# Tuning an antibody Fv against a Bacteroidota S1 motif protein

A methionine wedged in sequence between a phenylalanine and a tryptophan is the most distinctive residue of this site. It belongs to a hydrophobic loop of the target, an S1 motif domain-containing protein from Bacteroidota. All structures and outcomes here were predicted computationally, and none was checked by experiment.

Target sequence: MSFKIVGTAKYMDLGTGFWGIVSDDGNEYLPMPMPDQLKLDGHKVECKAVKIDAMNMFMWGEPVRIVSFKTLNP

Starting Fv: VH: EVQLLESGGDLIQPGGSLRLSCAASGVTISKARMSWVRQAPGKGLEWVSIINKYGQTAYADSVKGRFTISRDNSKNTLYLQMHSLRAEDTAVYYCARTDLYFSFDVWGKGTTVTVSS VL: DIVMTQSPSFLSASVGDRVTITCRASQGIRRMLAWYQQKPGKAPKLLIQAKGKLHSGVPSRFSGSGSGTEFTLTISSLQPEDFATYYCQQAYTPRSTFGQGTKVEIK

Predicted complex (target, then binder):
């Protein structure tokens, strides 16, 4: 069920504005919500997520819940 | 060149069903956001439905539960399946590519649906 | 849904006139508004994307401005091919809504 995402946090200036993660392999993920610690535009992230069946009001990316993430001191 | 061509519009009685098709060239439908937008005679534009490259969909409240957007990637074709048609569904139906900013940057020529007793 | 209201509904103008069409949103939509031109019997054409970006191939006499709830489409010098109906569209949510349209006619 959970899976690993290695990618880059991005602030998407679309609609209301929202945070996304673009994985290194080019997949787009929409964390619902984005953890505050990962809200750093352009910064590398490594996290575990689960896909969720949620209303995607932005129609951008795939909705996920972030269940854990690595900090700078792993 | 991107081209979108709608078909399947017809005269149909209330309560009937109809499937609209949109054949695409110059764009891969499975990698795009695609929408249906309609225009009743003498009226303005009304967005109907959208499908994105992940298969996520959304519908206008006026058609939710009655209309289904889908695609056939092997035919590069977008569909709008319509059930329980009403007189207020009478319109020209446009297939459109929806860009990242939710504007409609490519439009088909439209297909006419008339729902009449 | 976000209600979009255009004014005026009809506008008479001469070739060479500066034409201004306004669009008001029922809530703030930042700069997420698009404009379309439609001629009789034809599909609409995108003129202005969100954030006032001129769509590729659209003449520079067209411009869009505004933010929040008030938006303006300006045609700096009206040309014969510009007589058409114009629609604004909120691009703030995927549940798009359009203004009722503004018909620009020959005076």
């Amino acid at each position: 069920m959970s899976f690993k995402i290695v990618g880059t946090a991005k602030y998407m200036d679309l609609g209301t504005g929202f945070w996304g993660i673009v994985s290194d392999d080019g997949n787009e993920y929409l964390p619902m919500p984005m953890p505050d610690q990962l809200k750093l535009d352009g910064h590398k992230v490594e996290c575990k997520a689960v896909k969720i069946d949620a209303m995607n009001m932005f129609m951008w990316g795939e909705p996920v819940r972030i269940v854990s993430f690595k900090t700078l001191n792993p | 060149e991107v081209q979108l061509l709608e078909s399947g519009g017809d005269l149909i009685q209330p309560g009937g069903s109809l499937r609209l098709s949109c054949a695409a060239s110059g764009v891969t439908i499975s990698k795009a956001r695609m929408s249906w937008v309609r225009q009743a005679p003498g009226k303005g534009l009304e967005w109907v439905s959208i499908i994105n490259k992940y298969g996520q969909t959304a519908y206008a409240d006026s058609v939710k539960g009655r209309f289904t957007i889908s695609r056939d990637n092997s035919k590069n074709t977008l569909y709008l399946q319509m059930h329980s048609l009403r007189a207020e569904d009478t319109a020209v139906y446009y297939c459109a590519r929806t860009d990242l900013y939710f504007s409609f940057d490519v439009w088909g020529k439209g297909t006419t649906v008339t729902v009449s007793s | 849904d976000i209600v979009m209201t255009q004014s005026p509904s009809f506008l008479s103008a001469s070739v060479g006139d500066r034409v201004t069409i306004t669009c008001r949103a029922s809530q703030g939509i930042r700069r997420m508004l698009a404009w379309y031109q439609q001629k009789p019997g034809k599909a609409p054409k995108l003129l202005i994307q969100a954030k006032g970006k001129l769509h590729s191939g659209v003449p520079s006499r067209f411009s869009g401005s505004g933010s929040g709830t008030e938006f303006t489409l300006t045609i700096s010098s009206l040309q014969p091919e510009d007589f058409a109906t114009y629609y604004c569209q909120q691009a703030y949510t995927p549940r798009s809504t359009f203004g009722q349209g503004t018909k620009v006619e020959i005076k």

HC and LC mark the antibody's heavy and light chains, and residues without either label belong to the target. Numbering is sequential along each chain, with no antibody scheme applied.

In the starting model, CDR-H2 lay along the loop around Met59 and reached Glu28 through HC Lys53. CDR-H3 touched Leu14 and Phe58, while CDR-L3 spanned the two target loops carrying those residues. LC Arg30 and LC Lys51 formed salt bridges with Asp13. This Fv was the first working design, meaning the best so far, against which each new variant was compared.

## Step 1: HC Gln56 to Phe and HC Leu100 to Ala

Against the working design, this variant lost on predicted affinity. In CDR-H2, HC Gln56 had hydrogen-bonded to Asn56 and rested against Met59. Phenylalanine stayed near both and reached Pro63, but its ring could not supply the hydrogen bond. In CDR-H3, alanine only grazed Leu14, which leucine had covered. Either loss could have been responsible, and neither mutation was kept.

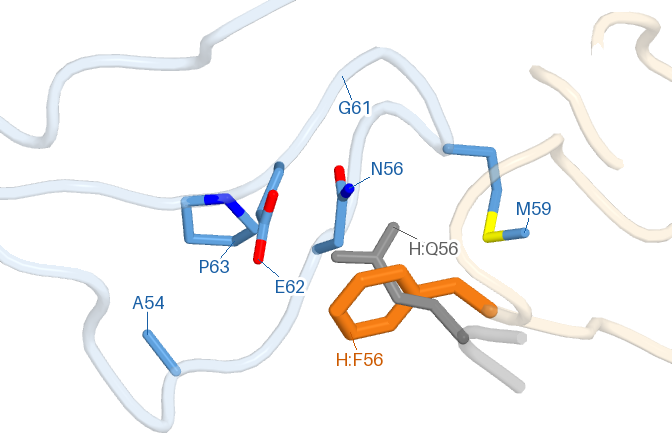
HC Gln56 to Phe near Asn56, Met59 and Pro63, with the old side chain gray, the new one orange and target residues blue. Here and below, any dashes link polar atoms that lie close in one sampled model; the description keeps to bonds found in a majority of the models.

## Step 2: HC Ala58 to Leu

This mutation was predicted to render the Fv a more potent binder than the working design. Alanine at this CDR-H2 position had hardly reached Met59, whereas leucine settled against it. Methionine's flexible, nonpolar side chain suits an aliphatic partner, so the gain probably came from burying more hydrophobic surface. HC Leu58 joined the working design.

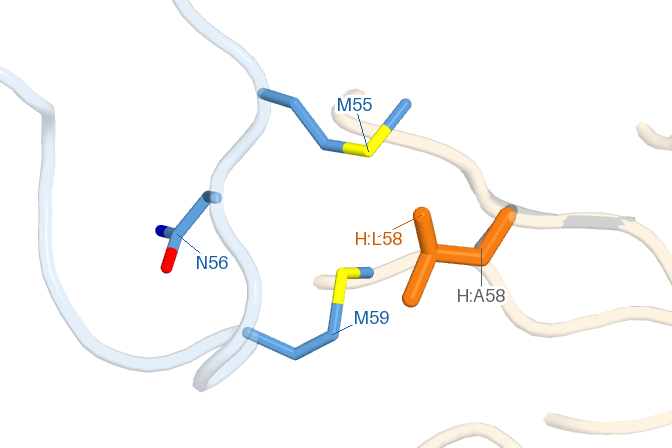
HC Ala58 to Leu beside Met55, Asn56 and Met59.

## Step 3: HC Ala32 to Tyr and LC Lys51 to Ala

For this variant, computed affinity fell far below that of the working design. HC position 32, in CDR-H1, made no lasting target contact with either side chain. LC Lys51, in CDR-L2, had held Asp13 by a salt bridge and a backbone hydrogen bond, and alanine gave up both. That seemed the likelier cause, although the bulky tyrosine could have disturbed its own loop. Both mutations were dropped.

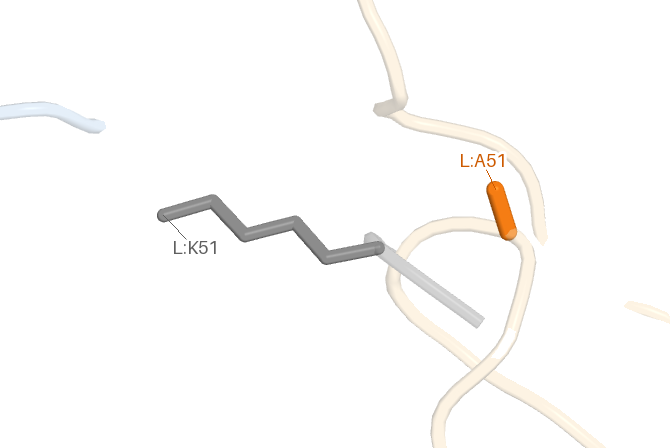
LC Lys51 to Ala, with the old binder laid onto the new pose and no target residue near enough to draw.

## Step 4: HC Arg33 to Leu and LC Ser96 to Trp

So here was the deal with this pair: it was predicted to bind better than the working design. HC Arg33, in CDR-H1, had only brushed Met59 and Trp60, while leucine fitted against Met59. LC Ser96, in CDR-L3, had made no stable target contact, and tryptophan just reached Met57 and Met59.

Elsewhere, LC Met32 gained contact with Gly15, and LC Tyr92 formed a main-chain hydrogen bond with the Thr16 backbone. HC Gln56 stopped nestling against Asn56, and LC Pro94 left Met59. Surrounding the methionines with hydrophobic side chains plausibly helped, but neither mutation could be credited alone. Both were carried forward.

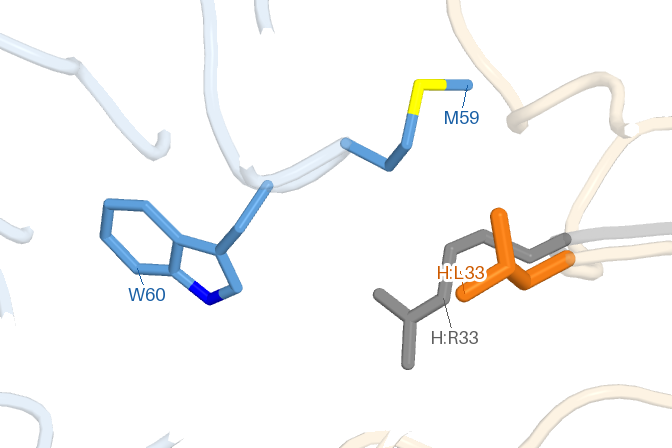
HC Arg33 to Leu beside Met59 and Trp60.

## Step 5: HC Leu58 to Ala

In the model, this reversion performed worse than the working design. Leucine had by now been lying against both Met55 and Met59, and alanine left only a faint touch on Met59. LC Lys51 moved closer against Asp13, apparently without compensating. Together with step 2, this supported the value of leucine in both backgrounds, and it stayed.

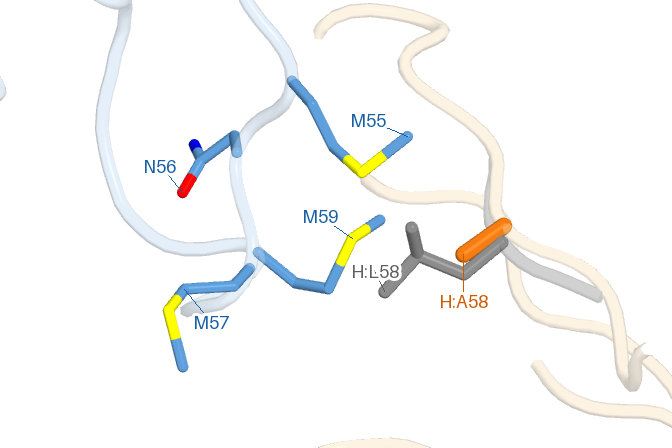
HC Leu58 to Ala among Met55, Asn56, Met57 and Met59.

## Step 6: LC Thr93 to Glu

This variant tied with the working design on predicted affinity. The CDR-L3 threonine had skimmed Thr16 and Met57, and glutamate skimmed only Thr16. With so little contact to lose and no salt bridge gained, the position seemed peripheral. Threonine was retained.

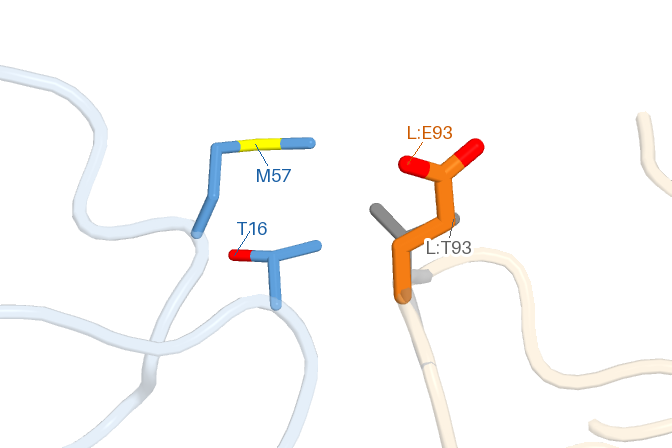
LC Thr93 to Glu near Thr16 and Met57.

## Step 7: HC Tyr54 to Glu

The prediction was that this mutation would make the Fv less potent than the working design. The CDR-H2 tyrosine had lain against Gly61 and Glu62. Glutamate kept those contacts but brought a negative charge close to Glu28. Repulsion on this acidic patch was the likely problem, even though HC Gln56 regained its close fit with Asn56. Tyrosine remained.

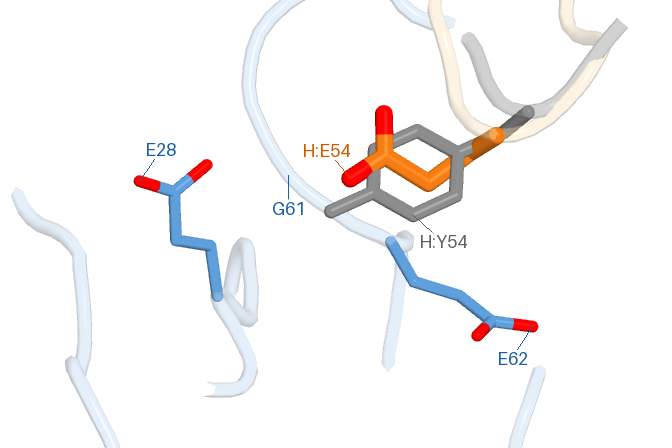
HC Tyr54 to Glu near Glu28, Gly61 and Glu62.

## Step 8: LC Met32 to Lys and LC Gly52 to Asn

Predicted affinity stayed about level with the working design. LC Met32, in CDR-L1, had covered Leu14 and Gly15. Lysine instead lay against Asp13, formed a salt bridge with it and hydrogen-bonded to the Asp13 and Gly15 backbones. Meanwhile, LC Lys51 lost its salt bridge and hydrogen bond to Asp13, so one lysine seemed simply to have replaced the other. LC position 52, in CDR-L2, had no persistent contact before or after. Neither mutation was adopted.

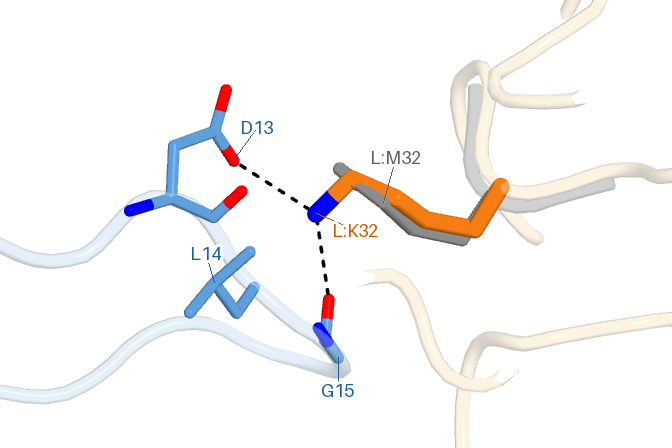
LC Met32 to Lys beside Asp13, Leu14 and Gly15.

## Step 9: HC Gln56 to Asn and LC Met32 to Lys

The story with this pair was that its modelled binding roughly matched the working design. The shorter HC Asn56 preserved the hydrogen bond to the target's Asn56 and sat more closely against it, while HC Phe102 picked up Met59. LC Lys32 again exchanged nonpolar contacts for bonds to Asp13 and Gly15, and LC Lys51 lost its backbone hydrogen bond. Gains and losses may have cancelled, and the working design stood.

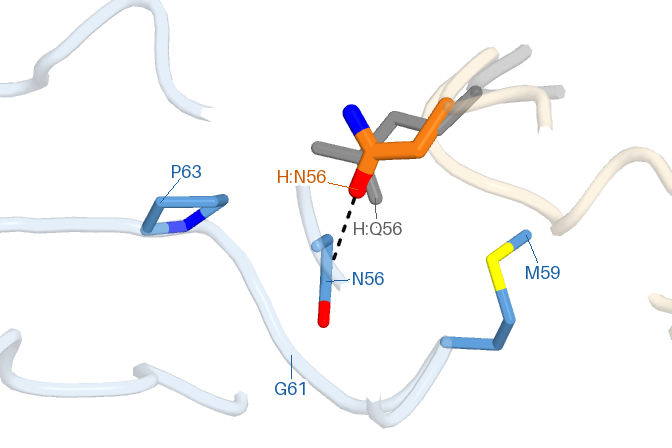
HC Gln56 to Asn near the target's Asn56, Met59, Gly61 and Pro63.

## Step 10: LC Met32 to Tyr and LC Trp96 to Ile

This form was predicted to perform far worse than the working design. Tyrosine kept contact with Gly15 and hydrogen-bonded to the Asp13 backbone, but gave up Leu14. Isoleucine lost the tryptophan's light contact with Met57 and Met59.

The effects spread. HC Phe102 shifted from Phe58 to Met59, and the hydrogen bonds from LC Lys51 to Asp13 and LC Tyr92 to Thr16 disappeared. New contacts from HC Gln56 to Asn56 and LC Pro94 to Met59 did not make up for this. Several of these shifts reversed those of step 4, hinting that LC Trp96 helped shape the interface, though the tyrosine could equally have upset the fit. Both mutations were discarded.

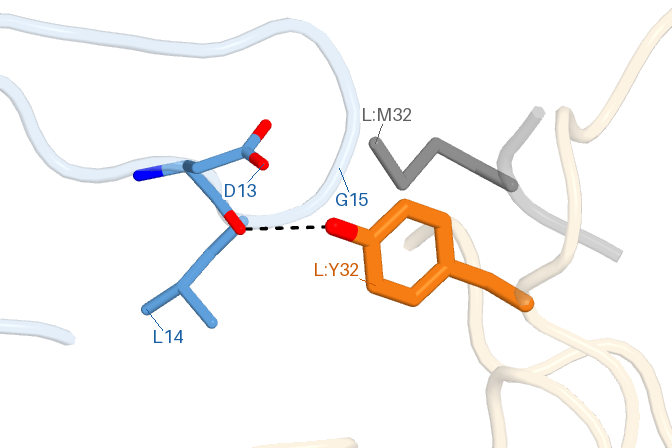
LC Met32 to Tyr beside Asp13, Leu14 and Gly15.

## Step 11: HC Gln56 to Asn and HC Asp99 to Thr

On computed affinity, this variant drew with the working design. HC Asn56 again kept the hydrogen bond and tucked against the target's Asn56. HC position 99, in CDR-H3, held no regular target contact as either aspartate or threonine. The closer amide fit brought no evident benefit in this pairing, and neither mutation was kept.

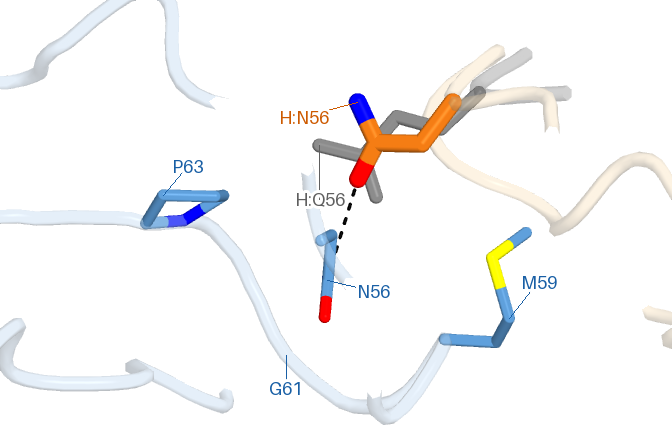
HC Gln56 to Asn with the target's Asn56, Met59, Gly61 and Pro63.

## Step 12: HC Gln56 to Asn and HC Phe102 to Met

Together, these mutations were expected to make the Fv more potent than the working design. HC Asn56 kept the hydrogen bond and now lay against Met59 as well as the target's Asn56. In CDR-H3, HC Phe102 had pressed against Phe58, whereas methionine only brushed Phe58 and Met59. LC Lys51 also drew closer to Asp13.

The contacts explained this only partly, since position 102 lost close packing. A flexible methionine may have let its neighbors settle. HC Asn56 had given ties with other partners, but HC Met102 was not tested alone, so the credit belonged to the pair. Both entered the working design.

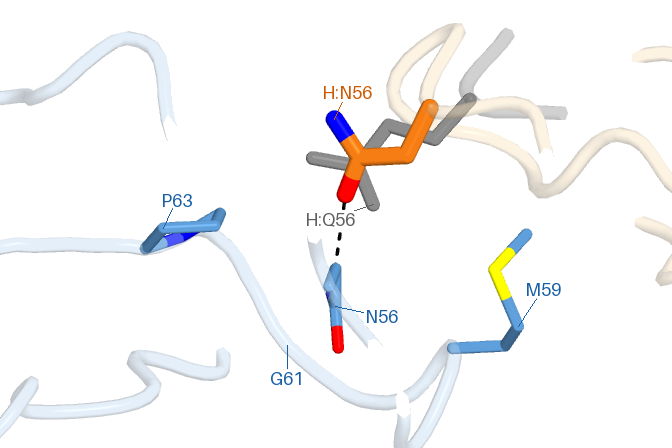
HC Gln56 to Asn alongside the target's Asn56, Met59, Gly61 and Pro63.

## Step 13: HC Ala32 to Ser and LC Met32 to Lys

Modelled affinity held about steady relative to the working design. HC Ser32, like alanine, made no sustained target contact. LC Lys32 traded methionine's nonpolar contacts for the Asp13 salt bridge and backbone bonds to Asp13 and Gly15. LC Arg30 lost its own Asp13 salt bridge and gained a bond to the Thr16 backbone, while LC Lys51 lost its hydrogen bond and close fit with Asp13. HC Met102 moved against Met59. The basic side chains appeared to compete for one aspartate, and neither mutation was retained.

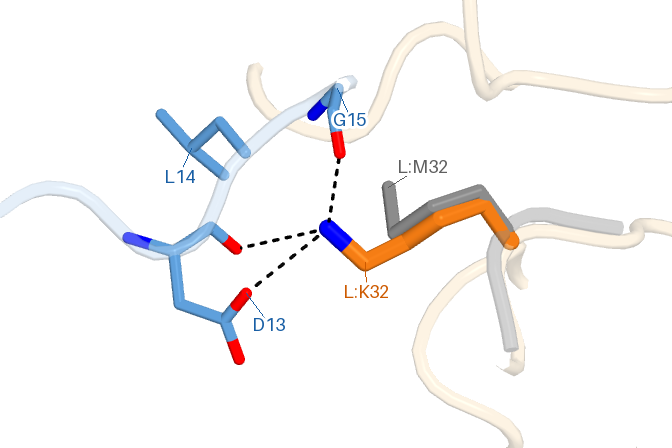
LC Met32 to Lys with Asp13, Leu14 and Gly15.

## Step 14: HC Thr57 to Ile

The upshot here was predicted binding about the same as the working design. Threonine and isoleucine both made only glancing contact with Met59. Unlike its neighbor HC Leu58, this CDR-H2 position seemed poorly placed to bury extra hydrophobic surface. Threonine stayed.

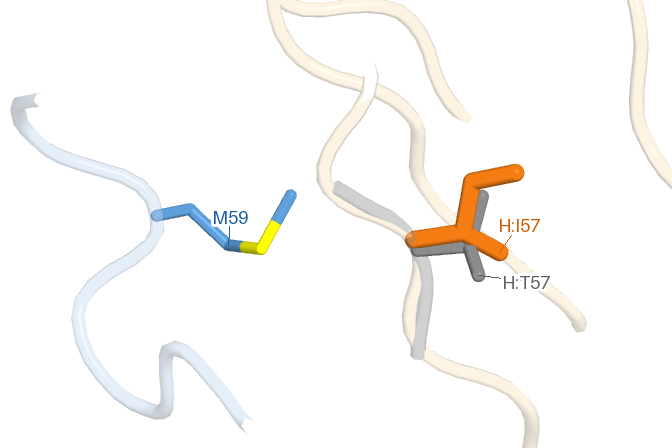
HC Thr57 to Ile near Met59.

## Step 15: HC Met102 to Trp and LC Tyr92 to His

This form performed worse than the working design in the prediction. Where methionine had lightly touched Phe58 and Met59, tryptophan pressed against Leu14, Gly15 and Phe58. Histidine kept the CDR-L3 tyrosine's contacts with Gly15 and Thr16, but HC Asn56 lost Met59. The large indole may have crowded the space between the target loops, or the smaller, more polar histidine may have been a poorer cover. Neither was carried forward.

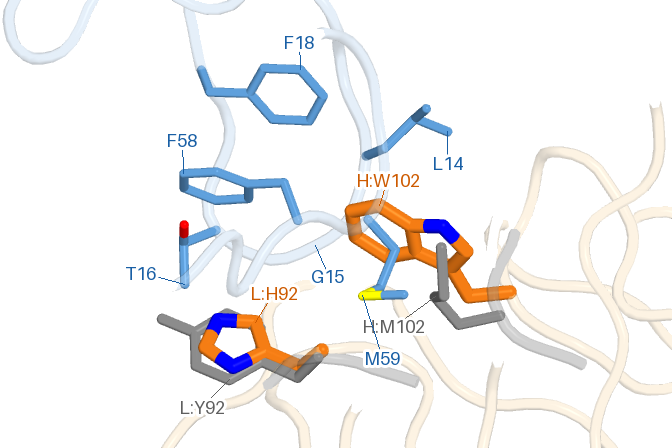
HC Met102 to Trp and LC Tyr92 to His around Leu14, Gly15, Thr16, Phe18, Phe58 and Met59.

## Step 16: HC Thr57 to Ile and LC Met32 to Lys

Against the working design, this pair tied on predicted affinity. HC Ile57 still only grazed Met59, while HC Met102 closed in on it. LC Lys32 again swapped methionine's contacts for bonds to Asp13 and Gly15. In turn, LC Arg30 lost its Gly15 hydrogen bond, and LC Lys51 lost its hydrogen bond and close fit with Asp13. This looked like another redistribution of contacts, and the working design was unchanged.

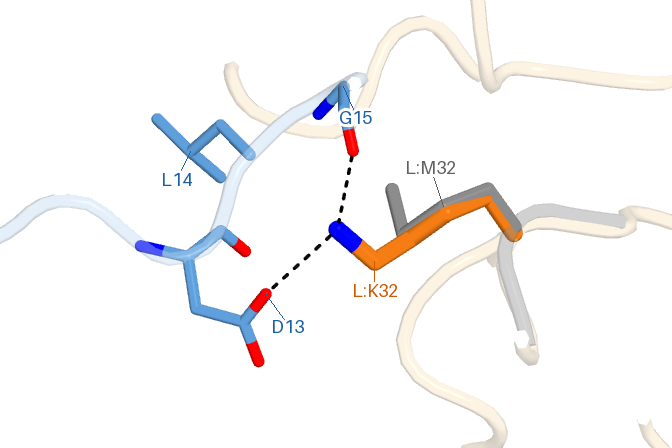
LC Met32 to Lys next to Asp13, Leu14 and Gly15.

## The final design and what this target wants

The best design came from step 12. It carried HC Arg33 to Leu, HC Gln56 to Asn, HC Ala58 to Leu, HC Phe102 to Met and LC Ser96 to Trp. It was predicted to bind far better than the starting Fv, with a confidently modelled interface.

Final Fv: VH: EVQLLESGGDLIQPGGSLRLSCAASGVTISKALMSWVRQAPGKGLEWVSIINKYGNTLYADSVKGRFTISRDNSKNTLYLQMHSLRAEDTAVYYCARTDLYMSFDVWGKGTTVTVSS VL: DIVMTQSPSFLSASVGDRVTITCRASQGIRRMLAWYQQKPGKAPKLLIQAKGKLHSGVPSRFSGSGSGTEFTLTISSLQPEDFATYYCQQAYTPRWTFGQGTKVEIK

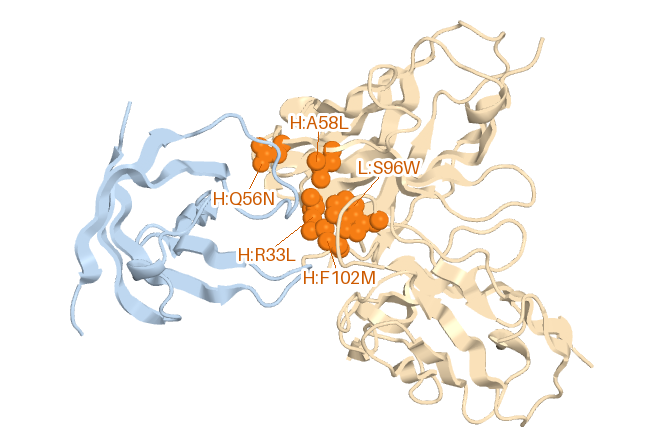
The whole final complex, with the target pale blue, the binder pale orange and side chains that differ from the start as orange spheres.

The predictions favored a hydrophobic surround for Met59, supplied by HC Leu33, HC Ile50 and HC Leu58. The last had the clearest individual support and also reached Met55 and Met57. Polar partners completed the fit, with HC Asn52 bonding to the Met59 backbone and an amide at HC position 56 bonding to the target's Asn56. LC Trp96 and HC Met102 belonged to favorable pairs despite their light contacts.

On the other loop, the favored design held Asp13 with the positive charges of LC Arg30 and LC Lys51. It covered Leu14 through Thr16 with the nonpolar and aromatic side chains of HC Leu100, HC Tyr101, LC Met32 and LC Tyr92. Near the strands, HC Lys53 paired with Glu28, and the uncharged HC Tyr54 lay over Gly61 and Glu62.

The predictions argued against an acid near Glu28 or alanine at HC position 58. More tentatively, because these came in pairs, they disfavored removing LC Lys51 or LC Trp96, trimming HC Leu100, losing the amide at HC position 56, or forcing larger rings into LC position 32 or HC position 102. Variants with another lysine beside Asp13 brought no predicted gain, probably because that aspartate already had the partners it could use.